# Substitutions in an antibody Fv against a bacterial Hpt domain-containing protein

The starting design was an antibody Fv modelled against a mostly helical surface of a bacterial Hpt domain-containing protein. All structures and binding outcomes here were computed, and none was measured.

Target sequence: MSENDFDVVLEELTDRAVGKLLKADTYDASAFDALEDHIWKKAEGLQSETAISKQLLLAIRSATGAIRSRAEYLPAVRQQLHRANDFDVLLDRLIAGERRADRTPGIPRII

Starting design: VH: QVQLQESGPGLVKPSETLSLTCTVSGFSISKQDFHWVRQAPGKGLEWLGVILGDGVTRYNTPFTSRLTISVDTSKNQFSLKLSSVTAADTAVYYCAREKFLSGLHWGQGTLVTVSS VL: EIVLTQSPDFQSVTPKEKVTITCRASQSVNIFLHWYQQKPDQSPKLLIKHASELQSGIPSRFSGSGSGTDFTLTINSLEAEDAATYYCQQQYNLYLTFGQGTKLEIK

Modelled complex:
């Protein structure tokens, strides 16, 4: 089974984090942590693939969009804007074929 | 296969409380988010509120003072109470389930008429 | 609040024709825009989710497109059973809103 097949767990984790923020204006930090952790687990299988599913892309882009949209008027979410950056970086790293452990302090060089 | 069935009295007197129950079959109510939507005869759809799987509720602004949505996990049911009803509350009431912003899956609806 | 405006309000169509219904949002709803079909005396039925994703069991003559503020539902070859009212619905804002509806009738 490909990591790009429909992922019921990803759907549930995205709903607990992004869905709750959009539906109830509530930032649940542990839900966003669980979502990020699951996506990083999927990254292990994506290193050998040339595609990323629409489901996974939606989970990441909806997380960044929801956080930024609610930060405009919710002070508690504004304090979490760095998490939108975390998901942007997560997407960049998935595209690059990285795993979570591949990041080290400092600037990586590609030679 | 998930089924949603609304139940409750079809006639409610003005100033009283409209009370409806949605019975869920096919899975546990705690895994989904559930909405109430209504449709006045010949009119469009109006969202009333949501209860999330963790029990958090949100109500549409016009209803915040009159609407309560609650859940009974032991019966796999959720309910709506709308207080101080008037003729303007006459509508078909739908319960609906939803998972991760993927749209609503609707019950069959029940007509509630507010009349003396 | 996000207002959804559908066009047209009403259309009388001949079977086999292509039908296009539009939905415009007053501000971006990203791709969290869904389409429903409601036949007389029935509950709405989900057709398209996330702007363009066909719901399981819906005929392939239905398709959706768009993102942000401009969305389209297309019925490529209308069948008599497609006579219904069609609604768009957004789910990006806390308060779900629906378009006013588009009624299709068969000539």
């Amino acid at each position: 089974m490909s990591e790009n097949d429909f992922d019921v767990v990803l759907e549930e984790l995205t709903d607990r984090a992004v869905g709750k923020l959009l539906k109830a204006d509530t930032y649940d930090a542990s839900a966003f942590d669980a979502l990020e952790d699951h996506i990083w687990k999927k990254a292990e299988g994506l290193q050998s693939e040339t595609a990323i599913s629409k489901q996974l892309l939606l989970a990441i882009r909806s997380a960044t969009g929801a956080i930024r949209s609610r930060a405009e008027y919710l002070p508690a979410v504004r304090q979490q804007l760095h998490r939108a950056n975390d998901f942007d970086v997560l997407l960049d790293r998935l595209i690059a074929g990285e795993r979570r452990a591949d990041r080290t302090p400092g600037i990586p060089r590609i030679i | 296969q998930v089924q949603l069935q609304e139940s409750g009295p079809g006639l409610v007197k003005p100033s009283e409380t409209l009370s409806l129950t949605c019975t869920v079959s096919g899975f546990s109510i705690s895994k989904q988010d559930f909405h109430w939507v209504r449709q006045a005869p010949g009119k469009g759809l109006e969202w009333l509120g949501v209860i999330l799987g963790d029990g958090v509720t949100r109500y549409n602004t016009p209803f915040t003072s009159r609407l309560t949505i609650s859940v009974d996990t032991s019966k796999n049911q959720f309910s709506l109470k709308l207080s101080s009803v008037t003729a303007a509350d006459t509508a078909v009431y739908y319960c609906a389930r939803e998972k991760f912003l993927s749209g609503l899956h609707w019950g069959q609806g029940t007509l509630v008429t507010v009349s003396s | 609040e996000i207002v959804l405006t559908q066009s047209p309000d009403f259309q009388s169509v001949t079977p086999k024709e292509k039908v296009t219904i539009t939905c415009r949002a007053s501000q971006s709803v990203n791709i969290f825009l869904h389409w429903y079909q409601q036949k007389p005396d029935q509950s709405p039925k989900l057709l398209i989710k996330h702007a363009s994703e066909l719901q399981s069991g819906i005929p392939s003559r239905f398709s959706g497109s768009g993102s942000g503020t401009d969305f389209t539902l297309t019925i490529n070859s209308l069948e008599a059973e497609d006579a219904a009212t069609y609604y768009c619905q957004q789910q990006y804002n806390l308060y779900l809103t629906f378009g006013q509806g588009t009624k299709l009738e068969i000539k």

Numbering runs sequentially along each chain and follows no antibody scheme. Binder residues are labelled heavy or light, and unlabelled residues belong to the target.

Heavy Asp33 and heavy Glu98 formed salt bridges with the target's Lys23, while heavy Leu52 and heavy Leu101 lay against it. Heavy Lys99 and heavy Phe100 reached an acidic stretch comprising Glu11, Glu12 and Asp15. Light CDR1 and CDR2 covered Leu58, and light CDR3 spanned the surface between Leu22 and Arg70.

## Candidate 1: light Tyr92→Phe and light Asn93→Asp

In CDR3, light Tyr92 rested on Leu22 and Ser69, hydrogen-bonded to the Gly65 backbone, and used its own backbone to bond with Arg70. Light Asn93 only grazed Leu22 and Arg70. Predicted binding was greatly improved, and both substitutions were carried forward.

Light Phe92 gave up the Gly65 hydrogen bond but lay against Gly65 and Ala66, keeping its other contacts. Light Asp93 stayed peripheral, and heavy Asp54 lost a salt bridge to Lys20. Small residues leave a flat patch on a helix, which may suit a ring without a hydroxyl, although neither substitution was tested alone.

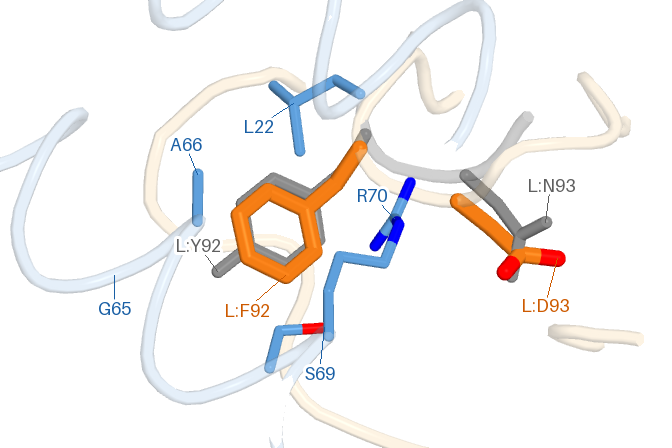
Light Tyr92→Phe and light Asn93→Asp, with old side chains in gray, new ones in orange, and target Leu22, Gly65, Ala66, Ser69 and Arg70 in blue. These views use one predicted model apiece and draw its polar contacts as dashes; the discussion ignores those that don't recur across predictions.

## Candidate 2: heavy Leu101→Lys

Heavy Leu101, in CDR3, nestled among Val18, Gly19, Leu22 and Lys23. The lysine variant was a far poorer predicted binder than the best design so far and was dropped.

The complex could not be placed reliably, leaving its contacts unknown. Putting a positive charge into a largely nonpolar patch beside Lys23 was probably costly.

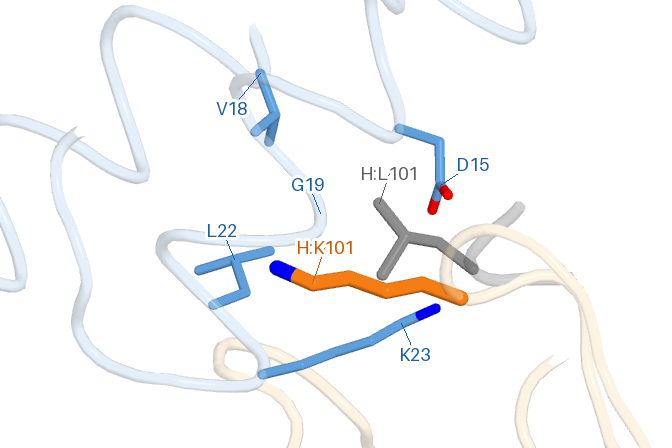
Heavy Leu101→Lys overlaid on the earlier design's pose, with target Val18, Gly19, Leu22 and Lys23.

## Candidate 3: heavy Phe100→His and light Leu94→Tyr

Heavy Phe100 lay across Glu11, Glu12 and Asp15, and light Leu94, in the other CDR3, met Lys23, Ala24 and Asp25. Together the substitutions were predicted to impair binding, so neither was kept.

Heavy His100 no longer reached Asp15, and light Tyr94 retained only Asp25. Heavy Arg58 picked up contacts with Lys23, but these may not have offset the thinner packing at the substituted sites.

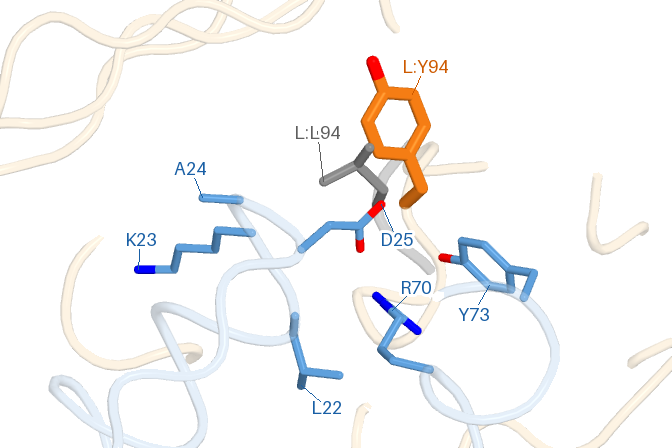
Light Leu94→Tyr with target Lys23, Ala24, Asp25 and Arg70.

## Candidate 4: light Leu94→Ile

This substitution moved the branch point of the side chain touching Lys23, Ala24 and Asp25. Predicted binding was essentially unchanged, and leucine stayed.

Light Ile94 touched the same residues, suggesting that this spot, where a target helix gives way to a loop, accepted either aliphatic shape.

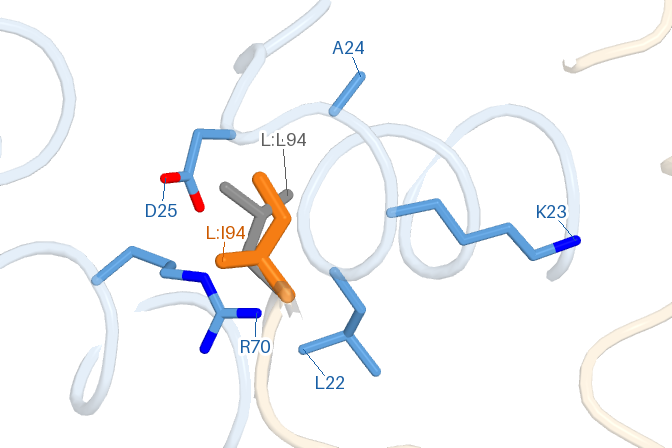
Light Leu94→Ile beside target Lys23, Ala24 and Asp25.

## Candidate 5: heavy Arg58→Trp and heavy Phe100→Arg

Heavy Arg58, in CDR2, leaned on Ala24 and hydrogen-bonded to its backbone, while heavy Phe100 covered the acidic stretch. By the model, this candidate was much less likely to bind, and it was set aside.

Heavy Arg100 kept the packing and added salt bridges to Glu11 and Glu12. Heavy Trp58 stayed on Ala24 and bonded to the Lys23 backbone, while light Leu94 lost Asp25. These contacts did not explain so large a drop, a reminder that new salt bridges do not guarantee a better prediction.

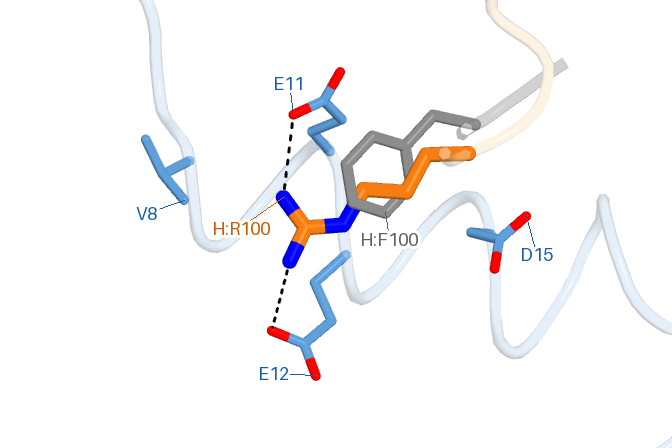
Heavy Phe100→Arg with target Glu11, Glu12 and Asp15.

## Candidate 6: light Asn30→Asp and light Leu96→Tyr

Light Asn30, in CDR1, brushed Arg61 and Gly65, and light Leu96, in CDR3, had no consistent contact with the target. The pair was expected to hurt binding and was not retained.

Light Asp30 formed no salt bridge with Arg61 and merely skimmed Gly65. Light Tyr96 just reached Lys23, while light Phe92 lost Ala66. The cost may therefore have come partly from disturbing neighbouring packing.

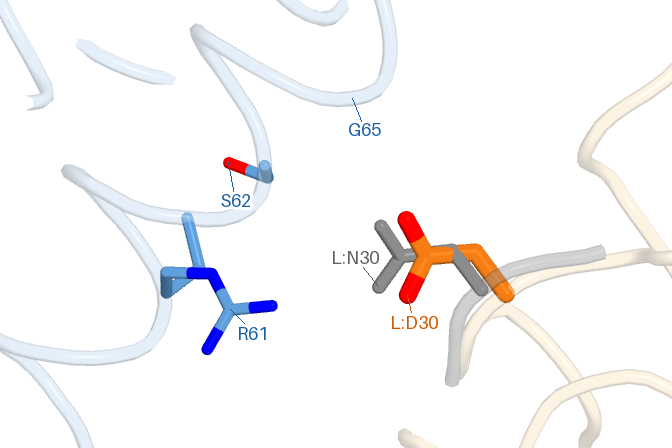
Light Asn30→Asp near target Arg61, Ser62 and Gly65.

## Candidate 7: heavy Arg58→Lys and light Phe92→Asp

Heavy Arg58 contacted Ala24, and light Phe92 covered Leu22, Gly65, Ala66 and Ser69. Predicted binding was sharply reduced, leaving the best design so far in place.

No dependable arrangement of the complex emerged. Replacing a well-packed ring with a small carboxylate seemed the likelier cause, though the more conservative heavy substitution could have contributed.

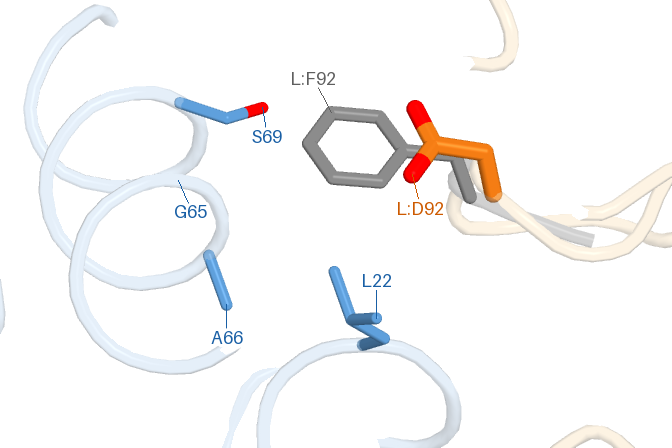
Light Phe92→Asp with target Leu22, Gly65, Ala66 and Ser69.

## Candidate 8: light Ile31→Phe

Light Ile31, in CDR1, sat against Leu58. Phenylalanine made a better predicted binder and became part of the best design so far.

Light Phe31 had the same partner, so its broader face plausibly covered the leucine more fully. The gain came even though heavy Arg58 lost its packing and hydrogen bond with Ala24.

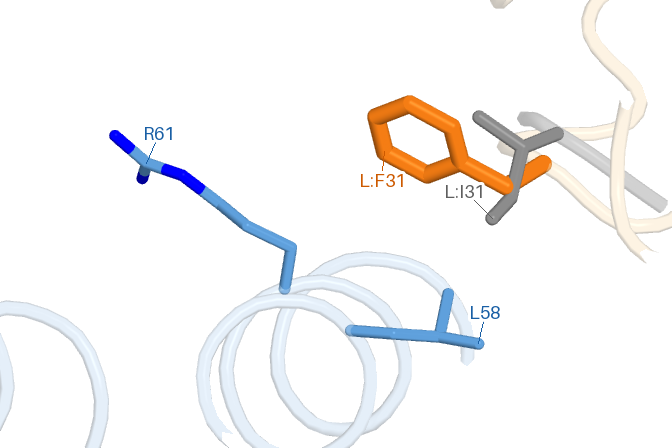
Light Ile31→Phe beside target Leu58 and Arg61.

## Candidate 9: light Asn30→Trp

Light Asn30 made only glancing contact with Arg61, Ser62 and Gly65. Tryptophan was predicted to impair binding and was discarded.

Light Trp30 did settle against Gly65, so added contact alone was not enough. Consistent with the earlier aspartate candidate, this edge position may have preferred a small, neutral polar side chain.

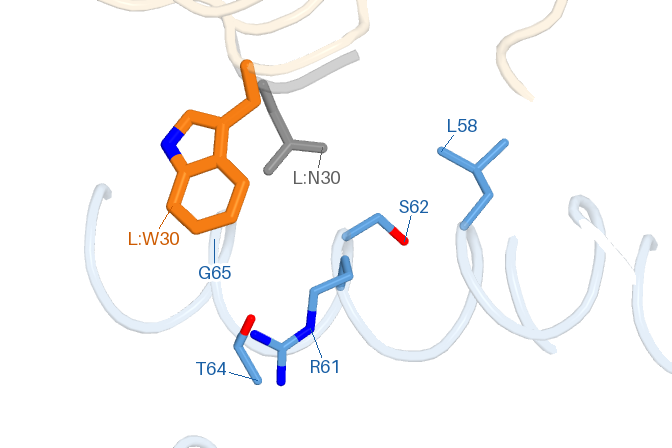
Light Asn30→Trp with target Arg61, Ser62 and Gly65.

## Candidate 10: heavy Phe100→Asn and light Phe31→Tyr

Heavy Phe100 spanned Glu11, Glu12 and Asp15, and light Phe31 covered Leu58. Predicted binding stayed about level, and both phenylalanines remained.

Heavy Asn100 touched Glu11 and Asp15 and hydrogen-bonded to Glu11. Light Tyr31 kept Leu58 and added Arg61, while light Ser52 gained a hydrogen bond to Lys54. Both substitutions may have been tolerated, or a gain from one may have hidden a loss from the other.

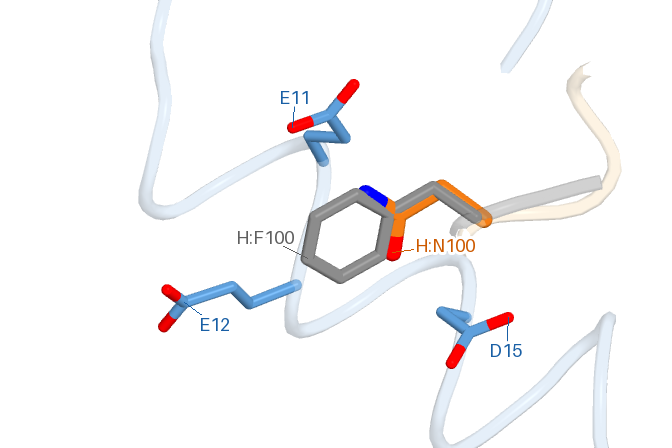
Heavy Phe100→Asn with target Glu11, Glu12 and Asp15.

## Candidate 11: heavy Asp33→Gly and light Leu94→Asp

Heavy Asp33, in CDR1, was paired with Lys23, and light Leu94 lay along Lys23, Ala24 and Asp25. The result was a poorer predicted binder, which was not taken further.

Heavy Gly33 lost the salt bridge. Light Asp94 traded its packing for a salt bridge to Arg70 and a hydrogen bond to Tyr73, but sat near the negative Asp25. Heavy Arg58 gained bonds to Asp25 and the Leu22 backbone while approaching the positive Arg70. The lost contacts and like-charge neighbours probably outweighed the additions.

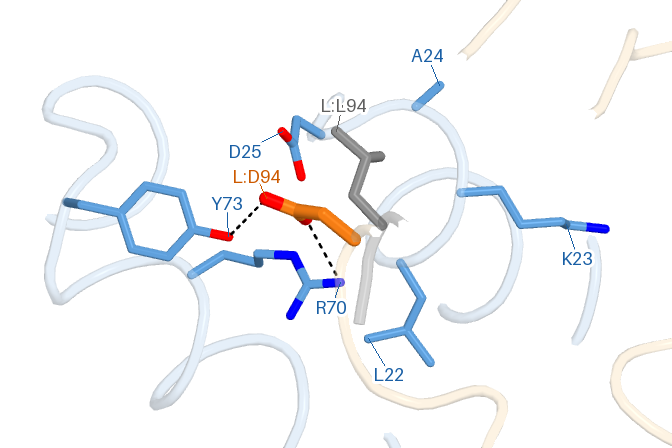
Light Leu94→Asp with target Lys23, Asp25, Arg70 and Tyr73.

## Candidate 12: light Phe31→Ile and light Phe92→Asn

Light Phe31 rested on Leu58, and light Phe92 on Leu22, Gly65, Ala66 and Ser69. Replacing both was expected to hurt binding severely, so the rings were kept.

Light Ile31 still met Leu58, but light Asn92 scarcely reached Leu22 and Arg70. Heavy-chain contacts also changed, with heavy Asp54 regaining Lys20 and heavy Leu101 losing Lys23. Restoring isoleucine undid an earlier gain, and uncovering the flat helical patch likely added to the damage.

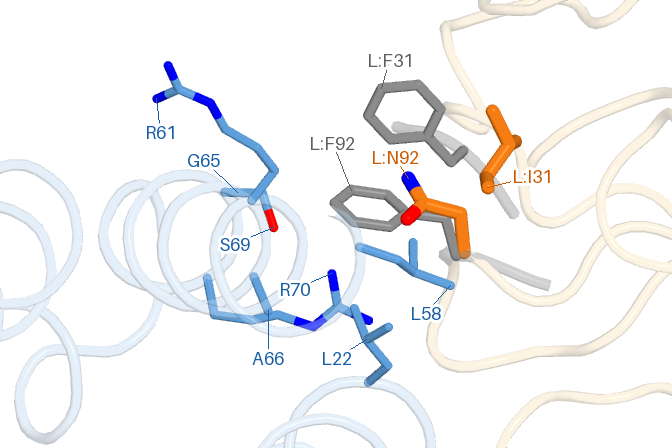
Light Phe92→Asn and light Phe31→Ile with target Leu22, Leu58, Gly65, Ala66 and Ser69.

## Candidate 13: heavy Glu98→Tyr and light Phe32→Trp

Heavy Glu98, in CDR3, formed a salt bridge with Lys23, and light Phe32, in CDR1, touched Leu22 and Ser62. The model made this candidate far less likely to bind, and it was dropped.

Heavy Tyr98 held no lasting contact, while light Trp32 extended onto Gly65 and Ala66. The Fv shifted, moving heavy Phe100 from Glu11 and Glu12 to Thr14 and Val18, and taking heavy Leu101 off Gly19. The missing charge pair, crowding by the larger ring, or both could have been responsible.

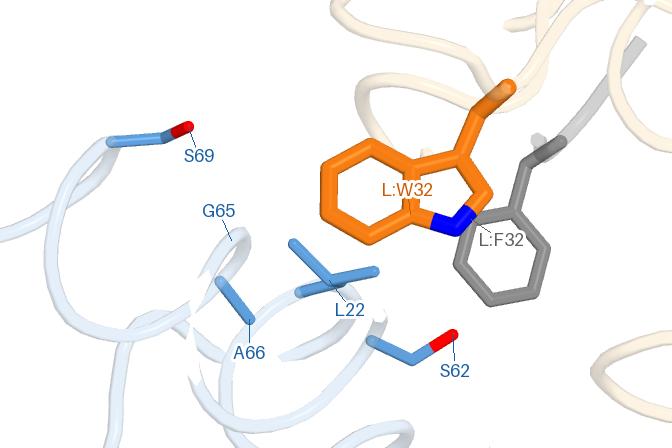
Light Phe32→Trp with target Leu22, Ser62, Gly65 and Ala66.

## Candidate 14: heavy Phe100→Trp and heavy Leu101→Phe

Heavy Phe100 covered the acidic stretch, and heavy Leu101 contacted Gly19, Leu22 and Lys23. Enlarging both reduced predicted binding, and neither substitution was adopted.

The new rings kept the same partners, but heavy Glu98 lost its salt bridge to Lys23. The added bulk may have nudged the loop without reaching any new target residue.

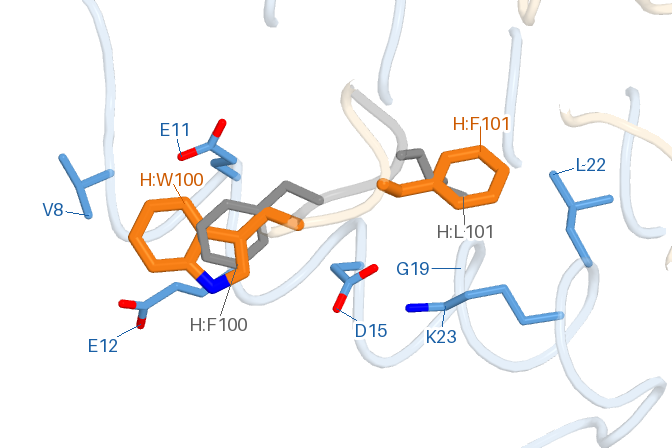
Heavy Leu101→Phe and heavy Phe100→Trp with target Glu11, Glu12, Asp15, Gly19, Leu22 and Lys23.

## Candidate 15: heavy Gly53→Ser and heavy Arg58→Val

In CDR2, heavy Gly53 had no regular target contact, and heavy Arg58 by now only skimmed Lys23 and Ala24. The pair was predicted to improve binding and was kept.

Heavy Ser53 and heavy Val58 were no more engaged than their predecessors. However, heavy Asp54 regained its salt bridge to Lys20, and the heavy Phe100 backbone bonded to Asp15. The benefit may have been indirect, through loop positioning, and could not be assigned to either substitution.

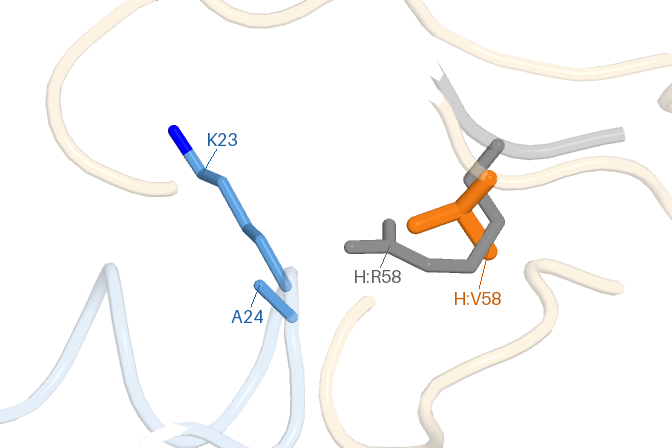
Heavy Arg58→Val near target Lys23 and Ala24.

## The final design

Candidate 15 was the best overall, a far better predicted binder than the start, with a confidently modelled interface. It carried heavy Gly53→Ser, heavy Arg58→Val, light Ile31→Phe, light Tyr92→Phe and light Asn93→Asp.

Final design: VH: QVQLQESGPGLVKPSETLSLTCTVSGFSISKQDFHWVRQAPGKGLEWLGVILSDGVTVYNTPFTSRLTISVDTSKNQFSLKLSSVTAADTAVYYCAREKFLSGLHWGQGTLVTVSS VL: EIVLTQSPDFQSVTPKEKVTITCRASQSVNFFLHWYQQKPDQSPKLLIKHASELQSGIPSRFSGSGSGTDFTLTINSLEAEDAATYYCQQQFDLYLTFGQGTKLEIK

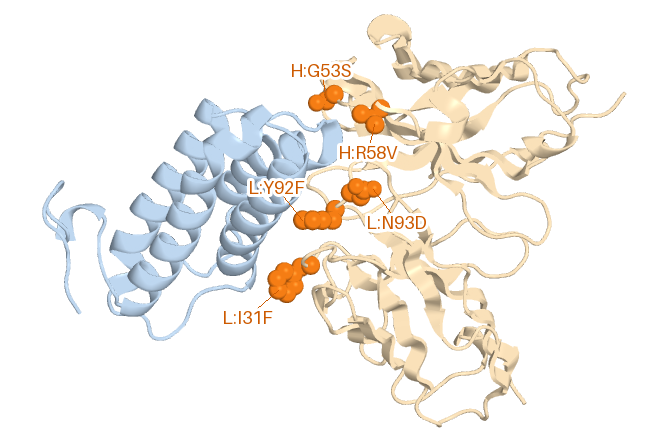
The whole final complex, with the target in pale blue, the binder in pale orange, and side chains that differ from the start as orange spheres.

## What this target wants from a binder

The predictions favored a nonpolar core, with phenylalanine at light 92 over Gly65 and Ala66, an aromatic ring at light 31 on Leu58, and leucine at heavy 101 against Gly19, Leu22 and Lys23. Light 94 accepted leucine or isoleucine. The best predicted design also kept light Phe32 on Leu22 and Ser62, and light Asn30 bonded to the Arg61 backbone.

Around that core, it paired acids with the target's lysines: heavy Asp33 and heavy Glu98 with Lys23, and heavy Asp54 with Lys20. Heavy 58 did not need a positive charge. Heavy 100 was never varied alone, but no candidate replacing its phenylalanine came out ahead, and only the one carrying asparagine held level.

The predictions argued against lysine at heavy 101 and tryptophan at light 30. Less directly, through paired substitutions, they also disfavored small polar residues at light 92, removing the acids around Lys23, and adding bulk at light 32, light 94 or the tip of heavy CDR3.